# Side-chain changes in a minibinder against a polyketide cyclase/dehydrase

The target is a polyketide cyclase/dehydrase from Actinomycetes.

Target sequence: MMLTVDRAVDAPPAAVWGLLVDLDAWPKWGPTIRGARLDEPHTELALGATGVVQTSLLVPVPFVVTDFEPGRRWAWEVAGIPATRHWVDPIGDGARVGMAAPWWAAPYLTVCATALRRIDAMLTGAR

Starting binder sequence: DLEATLSAFRKLKAGDGNFTPKEAESYIKFQADVVTKILSGDDDFYDDIKNPELKEAAAVIALFQ

Structure prediction before any mutation:
């Protein structure tokens, strides 16, 4: 059972997707992320890609991408444990961005909600 | 409860989501504590965790993005 949060964002779905898959953007919207990198041979997020995330605790954690549909969604495992799912849907001229966590990670939804607010602010800015 | 939290974490690593009520309660409370500390900017708590397996669990929790 997955628990979800989502947010309507007045920006194109492609712009939202760009933030979700750009590892250099993750520290900007992910409150727990300080940096991330992909292992060779991957240069962009894709199904089966592996890498390492530097957390806010300054501890590197390995990940693998376990679900990936370009422009729509992706999900991962971190240290072998199923983690969050991320997605974007078009709505009108804008988008709905969402994140999901396993039920046993329910407290983590507050981190996800913060991330969604940051994504919105990054794309809709000083409005 | 340290033992219940670690039992839950080991089950997660093994792909087993079949928690006892004590395991679920203890692990969720630990997650809430870690999440609250991270969101408040309290980075010192991580260095204070002495149990290496609990320290690993906190690091994994910190990454659920």
């Amino acid at each position: 059972m997955m628990l979800t949060v989502d947010r309507a964002v007045d920006a194109p779905p492609a712009a939202v997707w760009g933030l979700l898959v750009d590892l250099d953007a993750w520290p900007k919207w992910g409150p727990t992320i300080r940096g991330a990198r992909l292992d060779e041979p991957h240069t962009e997020l894709a199904l089966g890609a592996t890498g390492v995330v530097q957390t806010s605790l300054l501890v590197p954690v390995p990940f693998v991408v376990t679900d990936f549909e370009p422009g729509r969604r992706w999900a991962w495992e971190v240290a072998g444990i199923p983690a969050t799912r991320h997605w974007v849907d078009p709505i009108g001229d804008g988008a709905r961005v969402g994140m999901a966590a396993p039920w046993w990670a329910a407290p983590y939804l507050t981190v996800c909600a913060t991330a969604l607010r940051r994504i919105d602010a990054m794309l809709t800015g000083a409005r | 409860d340290l033992e219940a939290t670690l039992s839950a974490f080991r089950k997660l690593k093994a792909g087993d989501g079949n928690f006892t009520p004590k395991e679920a309660e203890s692990y969720i409370k630990f997650q809430a504590d870690v999440v609250t500390k991270i969101l408040s900017g309290d980075d010192d708590f991580y260095d204070d965790i002495k149990n290496p397996e609990l320290k690993e669990a906190a690091a994994v929790i910190a990454l659920f993005q």

Every structure and binding outcome here comes from computation rather than experiment.

## Trial 1: V35W and A62S

Do V35W and A62S make the starting binder's hold tighter, looser or the same?

Prediction: Looser. Originally, V35 in helix 2 touches target Y108 and V111, while A62 in helix 4 meets target L57 and T32. The variant cannot be placed reliably, so its contacts offer no explanation. The start remains the working design.

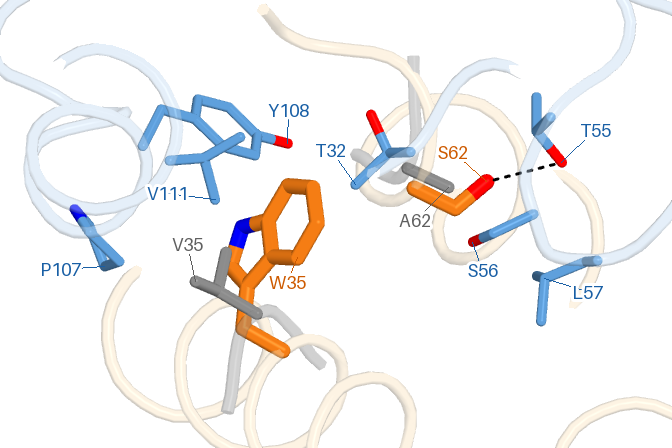
A62S and V35W near target T32, L57, Y108 and V111, with old side chains gray, new ones orange and target residues blue. Dashes in these pictures mark polar contacts in a single prediction; some don't hold up in repeat predictions, and the text doesn't count them.

## Trial 2: G17D and F64M

Do G17D and F64M weaken or strengthen association with the target?

Prediction: They strengthen it. In a binder loop, G17 only grazes target W103, whereas D17 hydrogen-bonds to it. In helix 4, M64 keeps most of the phenylalanine's packing and trades a backbone hydrogen bond to target Y108 for bonds to W76 and T84. Either change could account for the gain, and both enter the working design.

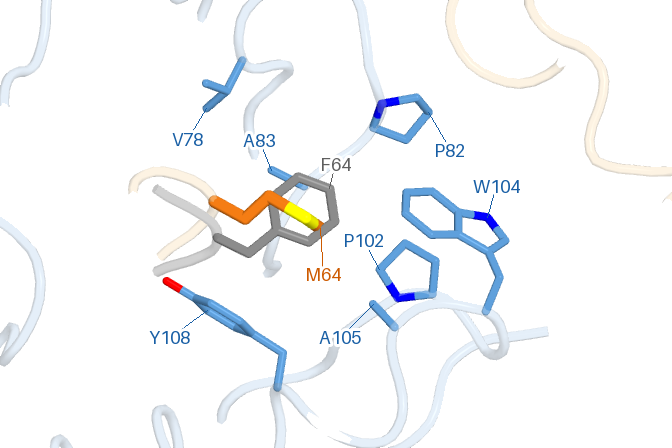
F64M among target A83, W104, A105 and Y108.

## Trial 3: D17L and L39A

With D17L and L39A, does the binder hold the target less or more avidly than the working design?

Prediction: Far less avidly. No dependable bound structure emerges. Leucine cannot reproduce D17's hydrogen bond to target W103, and alanine in helix 2 probably falls short of target P31 and V111, which L39 reaches.

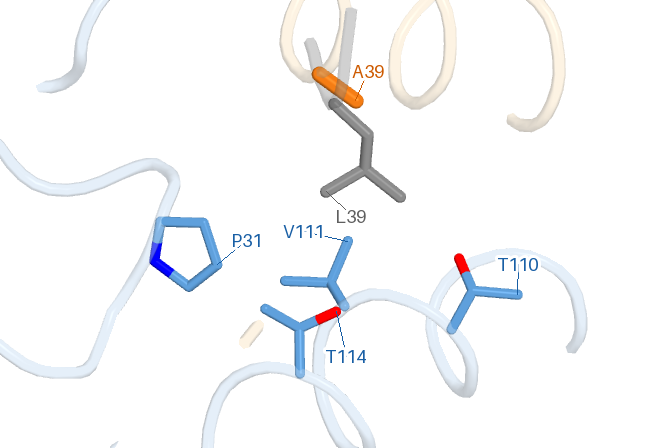
L39A beside target P31, T110, V111 and T114.

## Trial 4: L12M, M64F and Q65L

Assume L12M, M64F and Q65L are introduced. Is binding expected to drop?

Prediction: Yes, sharply. In the working design, L12 in helix 1 rests on target I81 and W104, M64 bonds to target W76 and T84, and terminal Q65 hydrogen-bonds to target T32. Leucine lacks glutamine's amide, but the variant's placement is too uncertain to identify a cause.

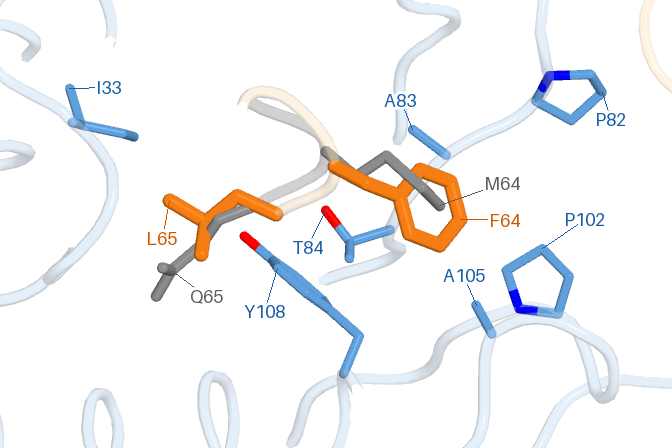
Q65L and M64F near target I33, A83, T84 and Y108.

## Trial 5: Y27F and V35W

Do Y27F and V35W compromise recognition of the target?

Prediction: Yes, recognition suffers. In helix 2, either ring at position 27 lies against target W104. W35 adds target T32 to valine's contacts, while binder L39 loses target P31. Both variants carrying W35 fare worse, suggesting excess bulk, although neither isolates it.

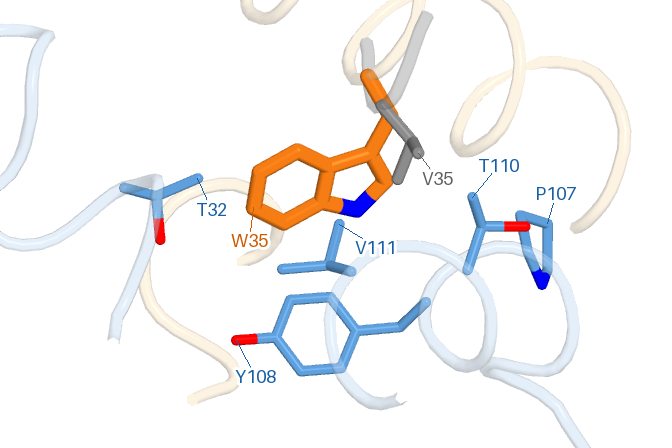
V35W beside target T32, Y108 and V111.

## Trial 6: F9V, Y27F and M64F

What is your verdict on F9V, Y27F and M64F: tighter, looser or the same binding?

Prediction: Looser. In helix 1, V9 loses phenylalanine's contact with target I81, and binder K13 lets go of it too. F27 still meets target W104. F64 reaches target I81 but exchanges backbone bonds to W76 and T84 for one to Y108. The lost helix 1 packing plausibly contributes.

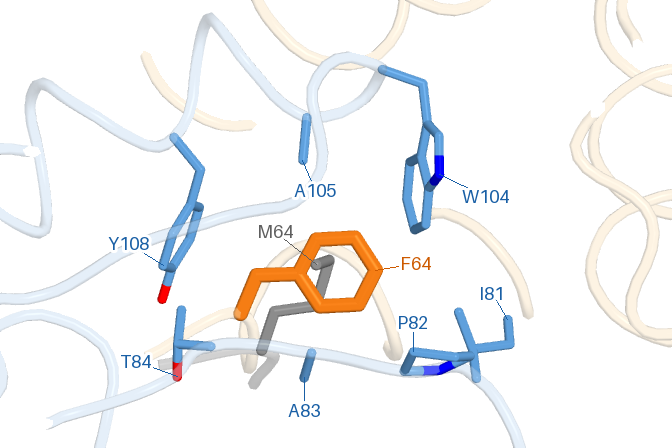
M64F among target I81, T84, W104 and Y108.

## Trial 7: Q31V and D43L

Do Q31V and D43L weaken or strengthen the association?

Prediction: They strengthen it greatly. In helix 2, V31 gives up glutamine's hydrogen bond to the target W104 backbone but stays against A105 and P107. In helix 3, L43 settles onto target S56, which aspartate only brushes. Nonpolar side chains may cost less to bury at these sites, though their separate effects are unknown. Both changes join the working design.

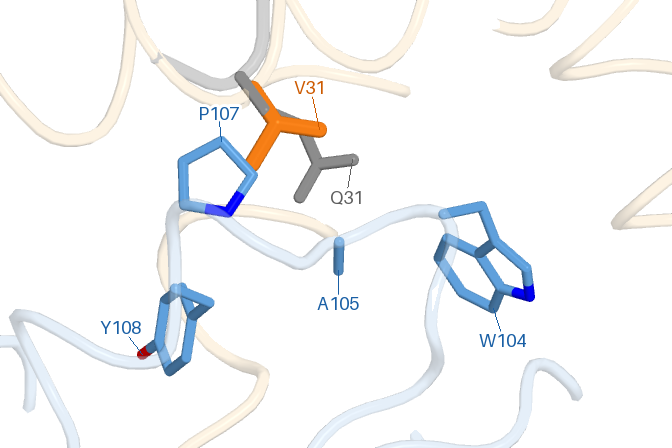
Q31V beside target W104, A105, P107 and Y108.

## Trial 8: A59R, L63A and M64F

Does the variant with A59R, L63A and M64F bind less or more avidly than the working design?

Prediction: More avidly. All three lie in helix 4. R59 leans on target V59, which alanine hardly reaches. A63 keeps target V61 and V78 but releases V53 and T55, while F64 adds target I81 and P82 to methionine's packing. The helix may fit better overall, even though binder Q65 loses its bond to target T32. All three changes are carried forward.

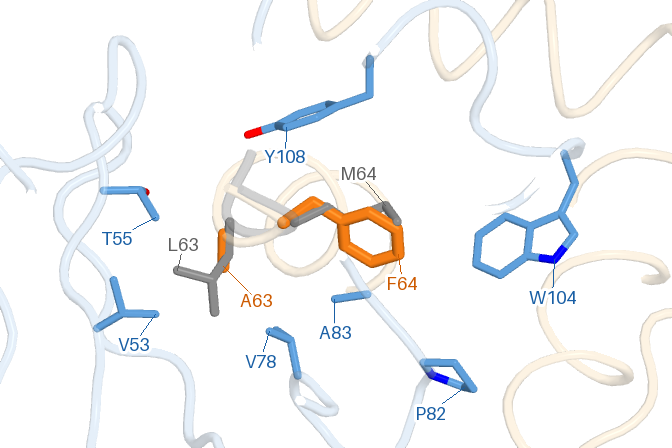
M64F and L63A near target V53, T55, V78, P82 and W104.

## Trial 9: V35I, V60I and I61V

Suppose V35I, V60I and I61V are made. Should binding drop?

Prediction: No, it stays about level. I35 in helix 2 adds target P107. In helix 4, I60 adds target A79, while the shortened residue 61 nearly loses target Y108. These small hydrophobic gains and losses may cancel, and the working design is unchanged.

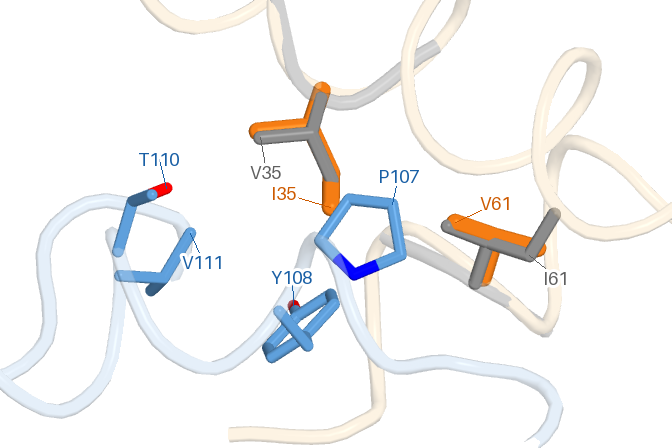
V35I and I61V near target P107, Y108 and V111.

## Trial 10: R59Y and F64M

Do R59Y and F64M compromise recognition?

Prediction: No, recognition is essentially unaffected. Binder Y59 keeps target V59 and adds V61. M64 gives up target I81 and P82 but retains the other packing and the backbone bonds to W76 and T84. Methionine and phenylalanine both appear to suit this pocket. Neither change is kept.

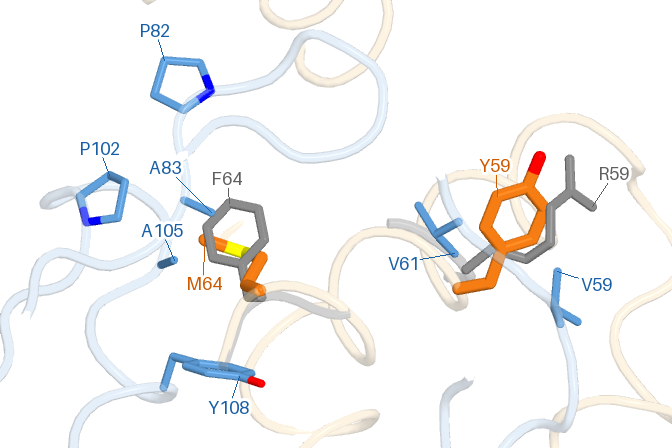
F64M and R59Y near target V59, V61, A83 and Y108.

## Trial 11: F45L and Q65K

Give a verdict on F45L and Q65K: tighter, looser or the same binding?

Prediction: About the same. In helix 3, L45 loses phenylalanine's contact with target L57. K65 trades target G30 for W26 and W76 while preserving backbone bonds to T84, H86 and Y108. Lysine, long and flexible like glutamine, may fit the same space. The working design stands.

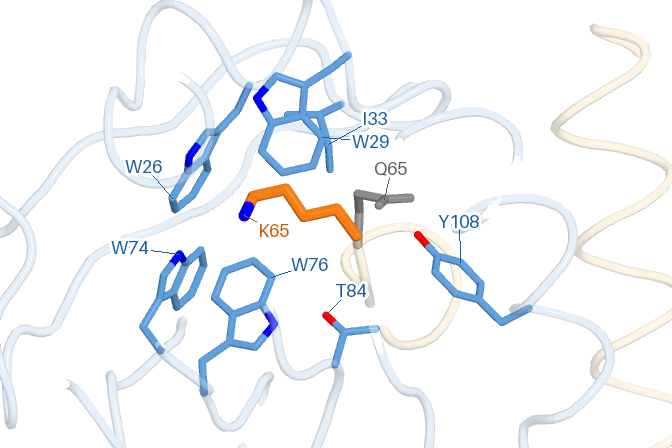
Q65K among target W26, W29, I33 and W76.

## Trial 12: D17M, V31L and Q65W

Do D17M, V31L and Q65W weaken or strengthen the association?

Prediction: They weaken it greatly. M17 replaces the hydrogen bond to target W103 with packing against P82 and W104. L31 adds target Y108, and W65 reaches further, to target M99, V111 and A115. The added contacts do not explain the decline; the lost bond or crowding at the terminus might.

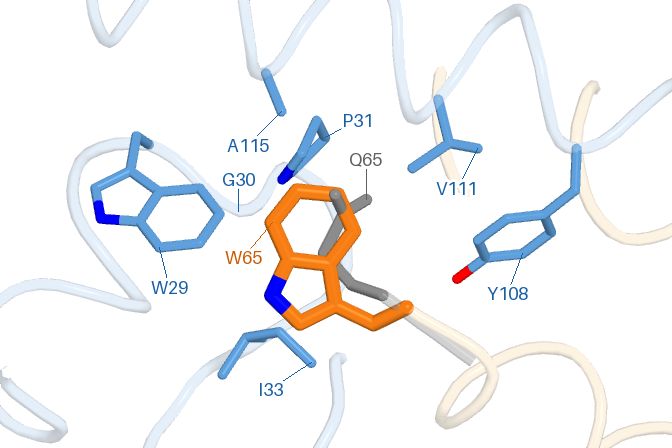
Q65W among target W29, I33, V111 and A115.

## Trial 13: V31W and I38M

Would you expect V31W and I38M to make the design bind less or more avidly?

Prediction: About equally avidly. In helix 2, W31 adds target W104 and Y108 to valine's contacts, and M38 meets target T32 and L57 just as isoleucine does. Position 31 seems to have room for a large ring, but the pair brings no clear benefit and is set aside.

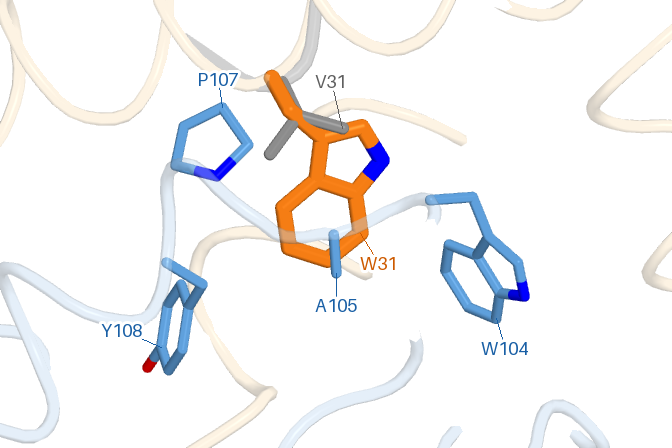
V31W beside target W104, A105, P107 and Y108.

## Trial 14: D17E and A63Y

Assume D17E and A63Y are introduced. Is binding predicted to fall?

Prediction: Yes, it falls. E17 keeps the hydrogen bond to target W103 and adds one to W104. Y63 leaves target V78 and bonds to the backbone of T55 and V59. Meanwhile, binder I38 and A62 both lose target L57, so tyrosine may gain its bonds at the expense of neighboring packing.

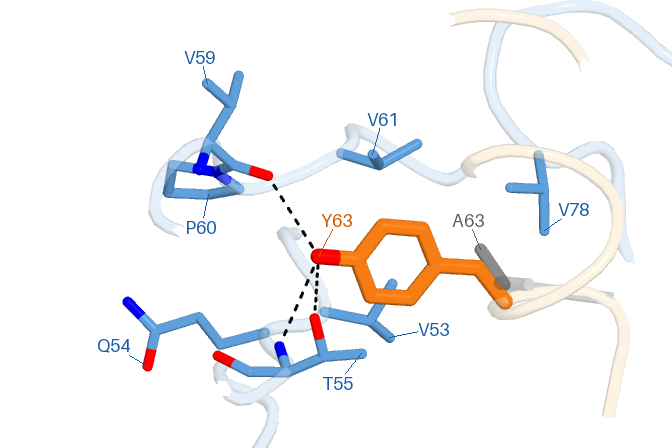
A63Y among target T55, V59, V61 and V78.

## Trial 15: A24I and Y27R

Do A24I and Y27R compromise recognition of the target?

Prediction: Yes, severely. These helix 2 positions still touch target W103 and W104, respectively. However, binder D17 and I28 lose target W103, and binder F19 loses target W104. Extra bulk at 24 or a positive charge at 27 may disturb the arrangement around the two tryptophans.

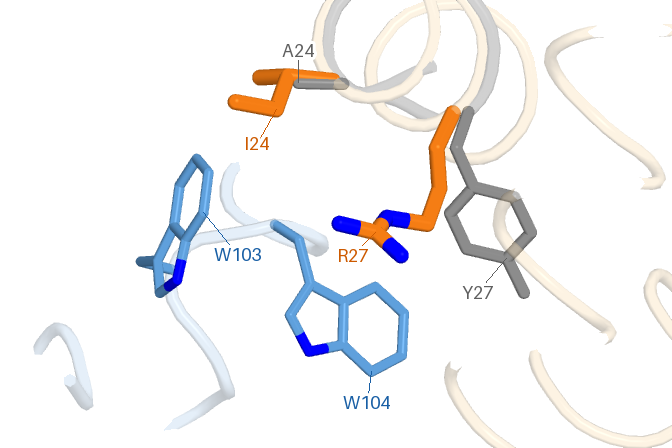
Y27R and A24I beside target W103 and W104.

## Trial 16: V31L and A62K

Is binding tighter, looser or the same with V31L and A62K?

Prediction: Looser. L31 adds target Y108. K62 keeps its backbone bond to target T32 but loses L57, as does binder I38, and binder L43 leaves target S56. A long, charged side chain may fit poorly beside this target loop.

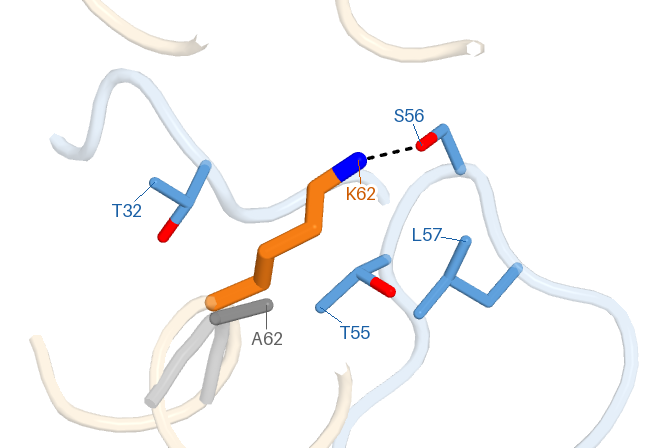
A62K beside target T32, T55, S56 and L57.

## Trial 17: V31Q and Q65I

Do V31Q and Q65I weaken or strengthen the association?

Prediction: They weaken it. Q31 regains its hydrogen bond to the target W104 backbone. I65 keeps the terminal backbone bonds and trades target G30 for packing against Y108, V111 and C112. A cost for burying glutamine at 31 would agree with trial 7, but branching at 65 could also matter.

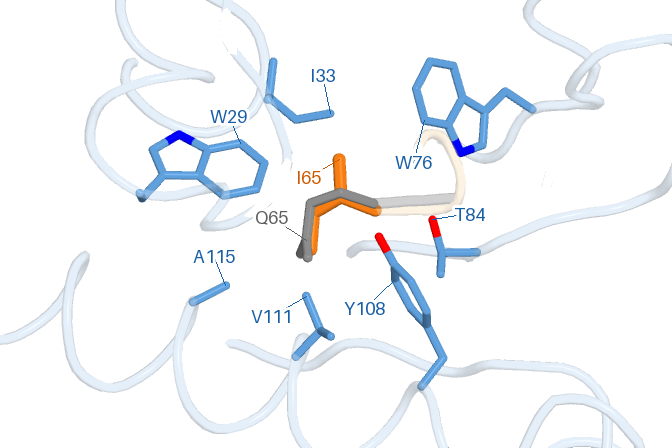
Q65I among target W29, I33, Y108 and V111.

## Trial 18: R59E and F64H

Does the variant with R59E and F64H bind less or more avidly than the working design?

Prediction: About equally avidly. Binder E59 touches target V59 as arginine does, suggesting that charge matters little there. H64 packs less widely than phenylalanine, yet retains target A83, W104 and Y108 and backbone bonding to T84, which may suffice. Neither change is adopted.

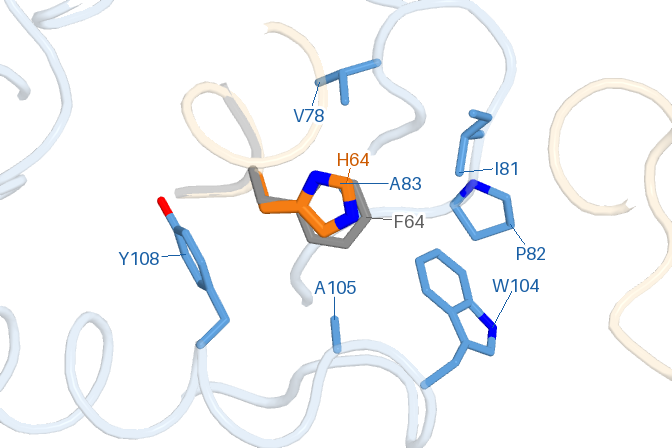
F64H among target A83, W104 and Y108.

## Trial 19: D17Y and I28W

Suppose D17Y and I28W are introduced. Is binding expected to drop?

Prediction: Yes, it drops. Y17 rests on target W104 instead of bonding to W103. In helix 2, W28 keeps isoleucine's contacts and adds hydrogen bonds to the backbone of both target tryptophans, while binder A24 loses target W103. The new bonds apparently do not repay the losses around that ring.

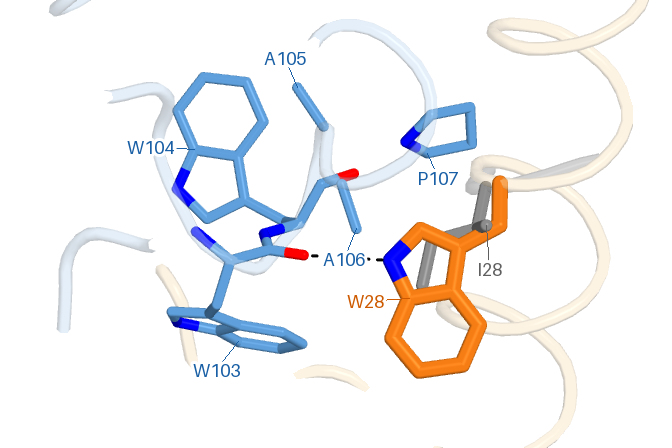
I28W beside target W103, W104 and P107.

## The resulting design

The best design is the working design from trial 8, predicted to bind far better than the start. It carries G17D, Q31V, D43L, A59R and L63A, with position 64 back at phenylalanine.

Final binder sequence: DLEATLSAFRKLKAGDDNFTPKEAESYIKFVADVVTKILSGDLDFYDDIKNPELKEAARVIAAFQ

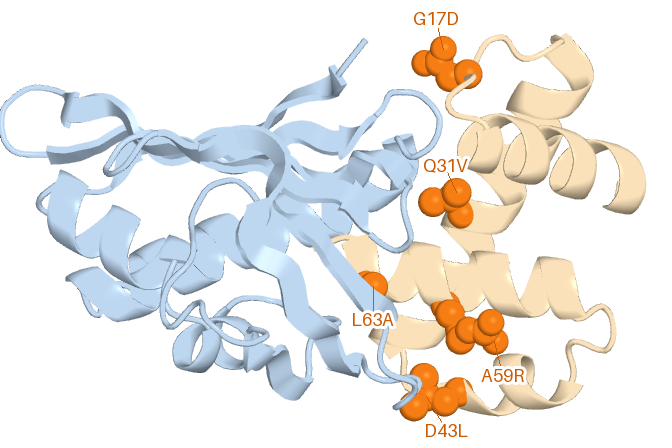
The whole final complex, with the target pale blue, the binder pale orange and side chains that differ from the start as orange spheres.

## What this target wants from a binder

Because every trial combines changes, preferences at single positions are inferences. Around target W103 and W104, the predictions favor a hydrogen-bond acceptor such as aspartate at binder position 17, supported by L12, F19, a small A24, an aromatic Y27 and I28. Every variant that replaces D17 fares worse, even one with glutamate.

They also favor nonpolar packing: binder F9 on target I81, V31 on target A105 and P107, V35 and L39 on target V111, and L43 on target S56.

At the binder's C-terminus, alanines at 62 and 63 are favored, followed by residues whose backbone bonds to target T84, H86 and Y108. Position 64 accepts phenylalanine, methionine or histidine, and position 65 suits a flexible polar residue, glutamine or lysine. Nearby position 59 tolerates either charge.

The predictions argue against shrinking binder F9 or L39, combining I24 with R27, or placing tryptophan at 28 or 35, serine or lysine at 62, tyrosine at 63, or a bulky hydrophobic residue at 65. Extra contacts alone do not reliably improve predicted binding, especially when neighboring residues lose theirs.